An arginine on a loop of mycothiol acetyltransferase, our target today, offers a binder both a positive charge and a long stem to lean on. Beside it lie a lysine and a glycine-rich turn, and further along, a helix with alanine and leucine on its surface.

The target sequence: MQIKRITLSEYQLVTGLFDKYRVFYKQPSDIPLAEKFIRERLENKESVIFVAFDNDGSPAGFTQLYPLISSVRAIKNWLLNDLYVDAAYRKQGVGEALIKTAMDFAAGENAVYLKLETAVDNYAAQSLYEAIGFKKQEPETGYLTYKIEVNKQ

Our starting minibinder, 93 residues long: SSSGKPIPEDTQEEMLEEFLDYHPELTEDDQEQIREALREFMRENPEATANEILGFLMDELIAILKARGEHNLGHLVDSVLDLTEYFNYLASQ

Every structure and binding effect here comes from a model's predictions, and none has been measured in an experiment. Each round is compared with the parent sequence, the best design up to that point.

## Round 1: E52L

We begin with E52L, and predicted affinity holds steady. In binder helix 3, glutamate and leucine both rest against the target's Y123, so the charge seems dispensable. Binder L81 also reaches target R90, but we keep the parent.

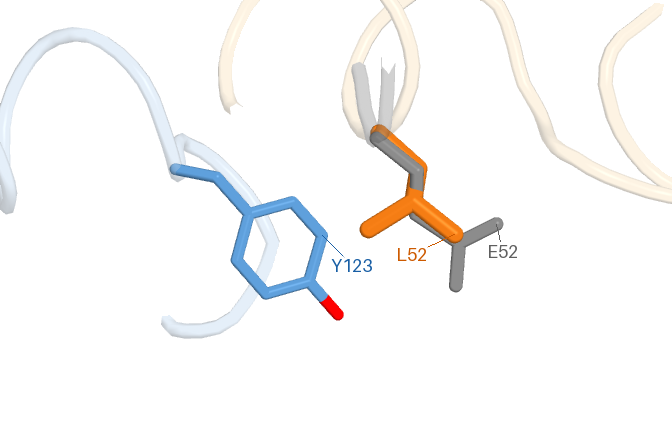
E52L beside target Y123, with the old side chain in gray, the new one in orange and target residues in blue. Dashes in these pictures mark polar contacts in a single prediction; only those that persist from model to model count as bonds in the text.

## Round 2: E52D

With E52D, the predicted effect is neutral. The shorter aspartate only grazes target Y123, and contacts elsewhere with target Q92, E96 and A131 drop away. Apparently none of these is essential.

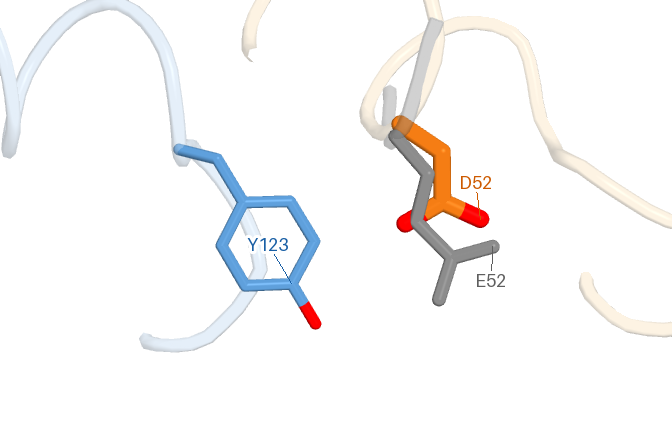
E52D and target Y123.

## Round 3: D78E

D78E leaves the modelled interface about as good as before. In binder helix 4, D78 hydrogen-bonds to the target backbone at K91, Q92, G93 and G95. Glutamate keeps these bonds and adds V94, without a clear benefit. Either acid suits the turn, probably because backbone NH groups welcome a carboxylate.

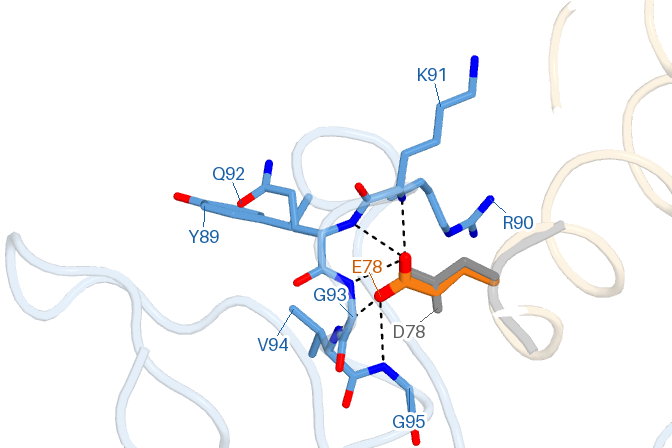
D78E with the target stretch from Y89 to G95.

## Round 4: N51K

Next is N51K, and predicted affinity barely moves. At this helix 3 position, a hydrogen bond to the backbone of target D121 gives way to a salt bridge with the same residue. It looks like an even trade.

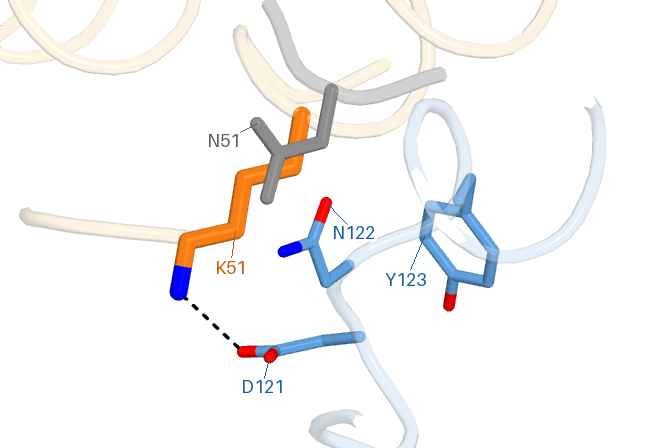
N51K near target D121, N122 and Y123.

## Round 5: D78Y

D78Y is predicted to destabilize the complex. Tyrosine lies against target G93 and makes none of aspartate's backbone hydrogen bonds, while binder L81 loses target V85. Since glutamate is tolerated, the likely problem is swapping a carboxylate for a bulky ring.

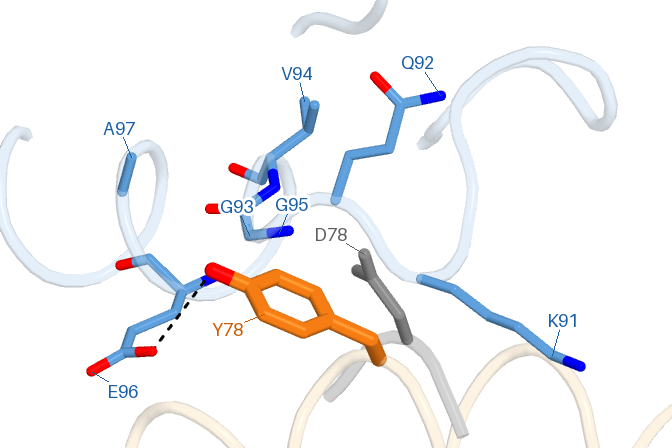
D78Y with the target stretch from K91 to A97.

## Round 6: L54I

For L54I, the predicted effect is negligible. Both side chains cover target A124 from binder helix 3, and that small methyl group seems indifferent to where its partner branches.

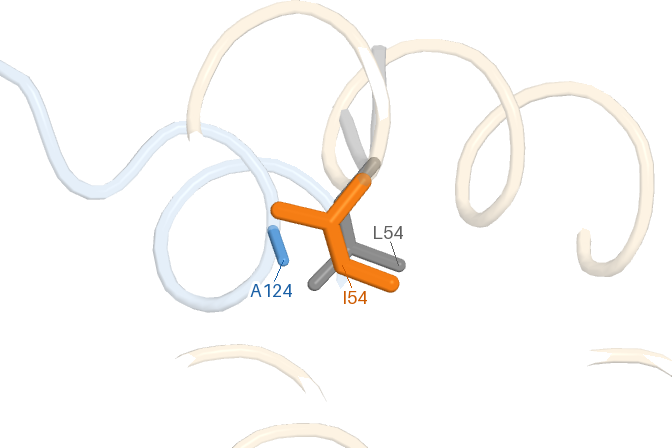
L54I next to target A124.

## Round 7: E52I and M58L

When E52I and M58L arrive together, predicted affinity decreases. The original helix 3 residues touch target Y123 and A124 respectively, but the variant cannot be placed reliably, so contacts offer no explanation. The earlier tolerance at position 52 casts suspicion on M58L, though neither change is tested alone.

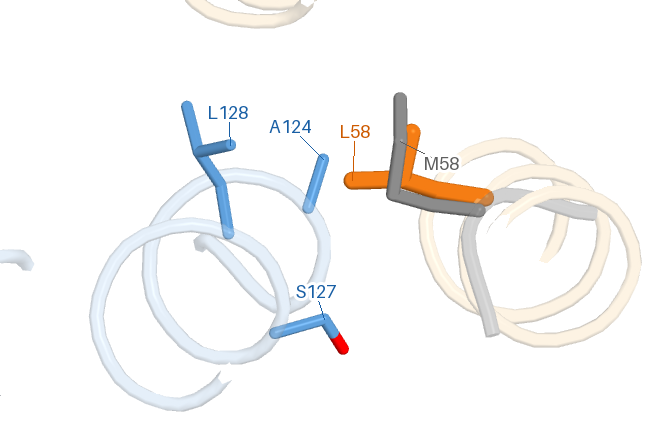
M58L with target A124, S127 and L128.

## Round 8: H75Q

H75Q leaves predicted affinity essentially level. This helix 4 position gives up a backbone hydrogen bond to target E96 and leans on target K91 instead. The backbones of binder L73 and G74 take over bonding to E96, perhaps offsetting bonds lost by binder N72 and D78. We still have our starting sequence as parent.

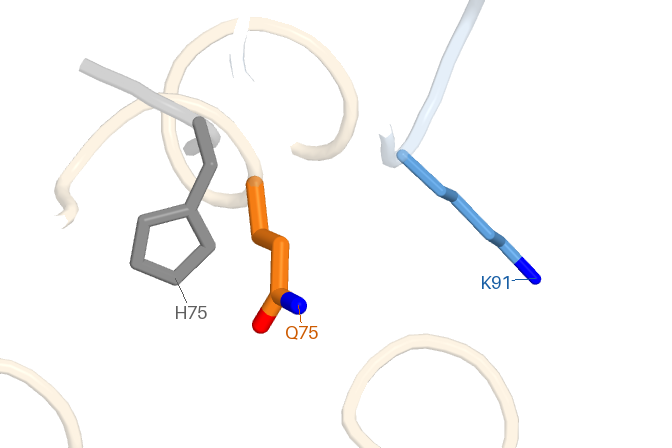
H75Q and target K91, with the old binder laid onto the new pose.

## Round 9: L73F and D82F

Now we pair L73F with D82F, and the modelled interface improves. In the binder loop before helix 4, F73 sits against target A131, as leucine did. Within helix 4, F82 gives up aspartate's salt bridge to target R90 and finds no stable partner. The contacts do not explain the gain, and we cannot credit either change alone. Both enter the parent sequence.

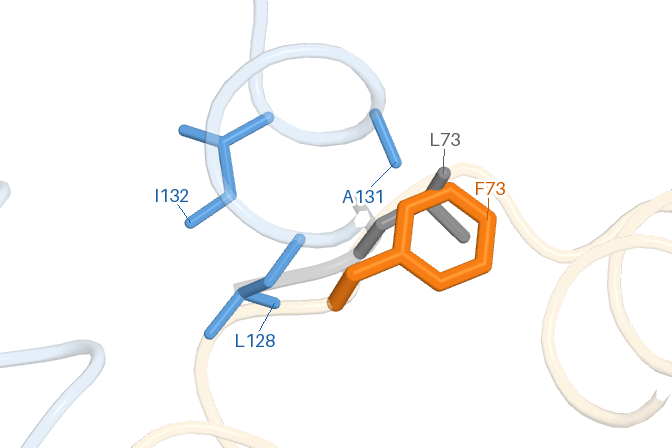
L73F beside target L128, A131 and I132.

## Round 10: L76N

With L76N, predicted affinity falls. Leucine in binder helix 4 nestles against target L128, whereas asparagine scarcely reaches it. Losing that hydrophobic contact is the probable cost.

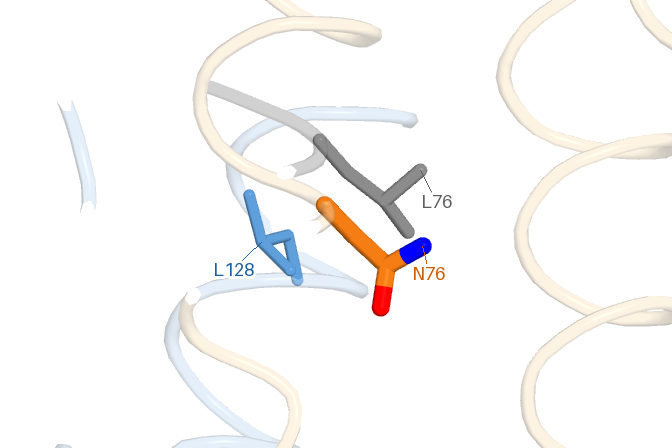
L76N and target L128.

## Round 11: D59T

D59T makes no appreciable difference to predicted affinity. Threonine preserves the hydrogen bond from binder helix 3 to target S127, suggesting that a hydroxyl serves as well as an acid. The parent keeps D59.

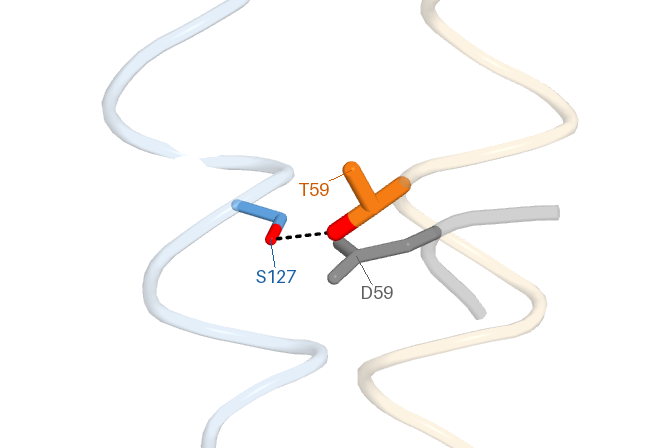
D59T next to target S127.

## Round 12: Y22F

Y22F is predicted to stabilize the complex. In binder helix 1, tyrosine rests on target K91, while phenylalanine contacts both K91 and R90. Removing the hydroxyl may let the ring settle better along their hydrocarbon stems. We carry F22 forward.

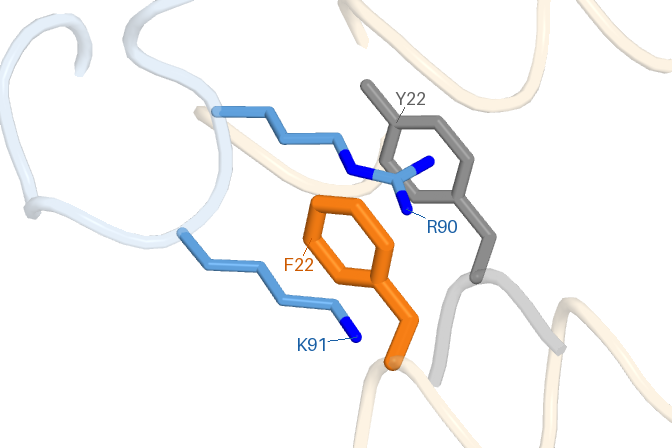
Y22F with target R90 and K91.

## Round 13: S2D and L76F

For S2D combined with L76F, the predicted effect is negative. Binder position 2, near the N-terminus, has no lasting target contact either way. F76, like asparagine before it, only brushes target L128. That suggests shape matters here as well as hydrophobicity, although we cannot rule out a contribution from S2D.

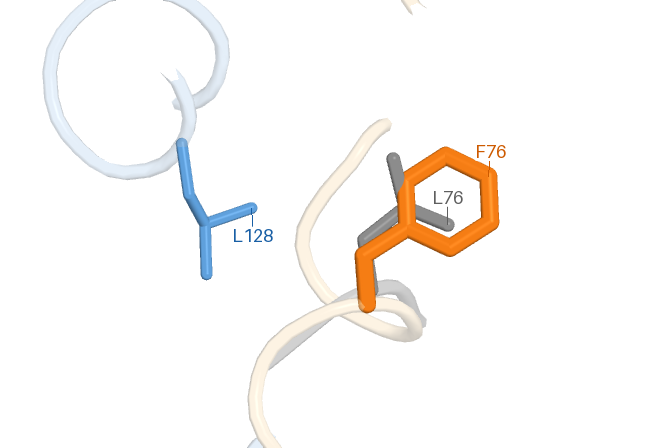
L76F and target L128.

## Round 14: G74F

With G74F, predicted affinity rises sharply. Glycine, at the start of binder helix 4, hardly meets target E96 and I132. Phenylalanine packs against both, along with I99, K100 and M103, apparently filling a largely hydrophobic space between two target helices.

Binder D21 also gains a salt bridge to target K91, while binder H75 loses its bond to target E96 and binder V77 loses contact with E96 and I99. F74 joins the parent sequence.

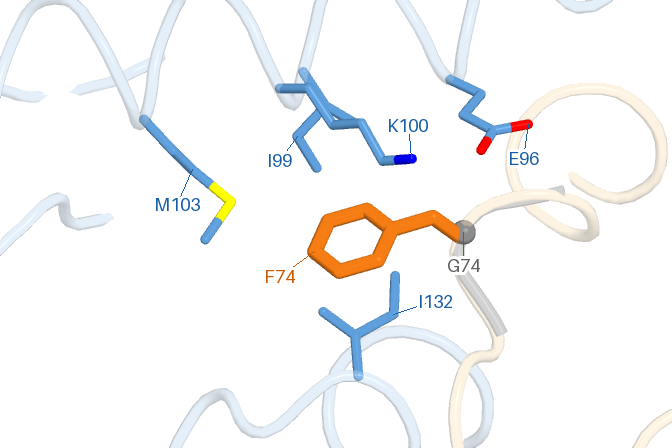
G74F among target E96, I99, K100, M103 and I132.

## Round 15: V80A and F82Y

Under V80A and F82Y, the modelled interface deteriorates severely. Binder V80 in helix 4 fits against target A124, A125 and L128, but alanine retains just a glancing contact with L128. Binder F82, which by now touches target A87 and R90, keeps only R90 as tyrosine, and binder L81 loses target V85. Lost hydrophobic packing is a plausible cause, but we cannot divide it between the changes.

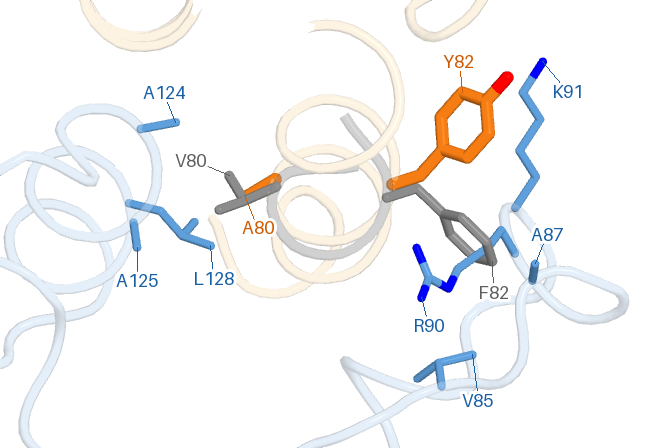
F82Y and V80A with target V85, A87, R90, K91, A124, A125 and L128.

## Round 16: L81D

With L81D, predicted affinity decreases steeply. From binder helix 4, leucine lies on the target's strand residues L83 and V85. Aspartate trades that packing for a hydrogen bond to target Y25, probably poor compensation for putting a charge against a greasy surface.

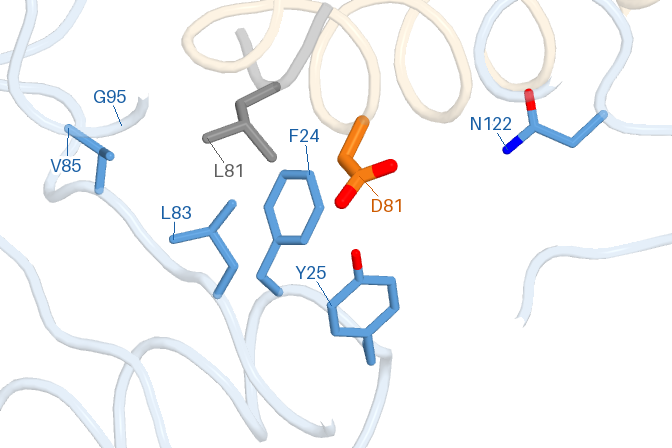
L81D with target F24, Y25, L83, V85, G95 and N122.

## What the target asks of a binder

Our best design comes from round 14 and carries Y22F, L73F, G74F and D82F. Its interface is modelled with confidence, and its predicted affinity is far above that of the start.

The final sequence: SSSGKPIPEDTQEEMLEEFLDFHPELTEDDQEQIREALREFMRENPEATANEILGFLMDELIAILKARGEHNFFHLVDSVLFLTEYFNYLASQ

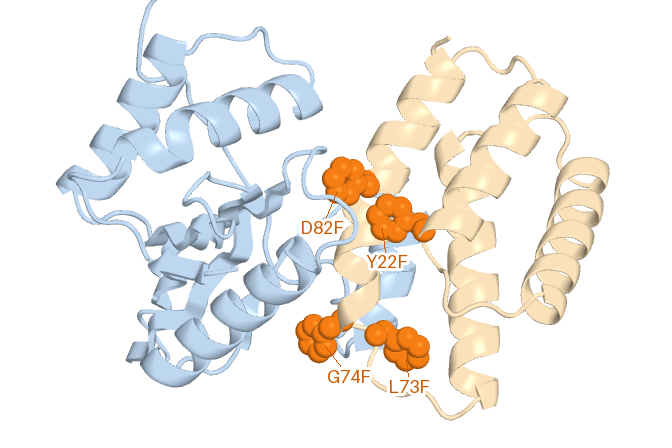
The final complex, with the target in pale blue, the binder in pale orange and side chains that differ from the start as orange spheres.

The predictions favor an interface centered on binder helix 4. They call for phenylalanine at 74 against target I99, M103 and I132, leucine at 76 against L128, and leucine at 81 over L83 and V85. Binder position 78 suits an acid, either aspartate or glutamate, facing the backbone of the target's glycine-rich turn.

In helix 1, phenylalanine is favored at 22, along target R90 and K91. Binder F73, V80 and F82 are worth keeping, though their evidence comes only from paired changes. Binder positions 51, 52, 54, 59 and 75 each accept the single changes tried, without gain.

The models argue against an acid at 81, tyrosine at 78, asparagine and probably phenylalanine at 76, and the pairs V80A with F82Y and E52I with M58L. Overall, they favor well-fitted hydrophobic side chains around a carboxylate that meets the target's backbone.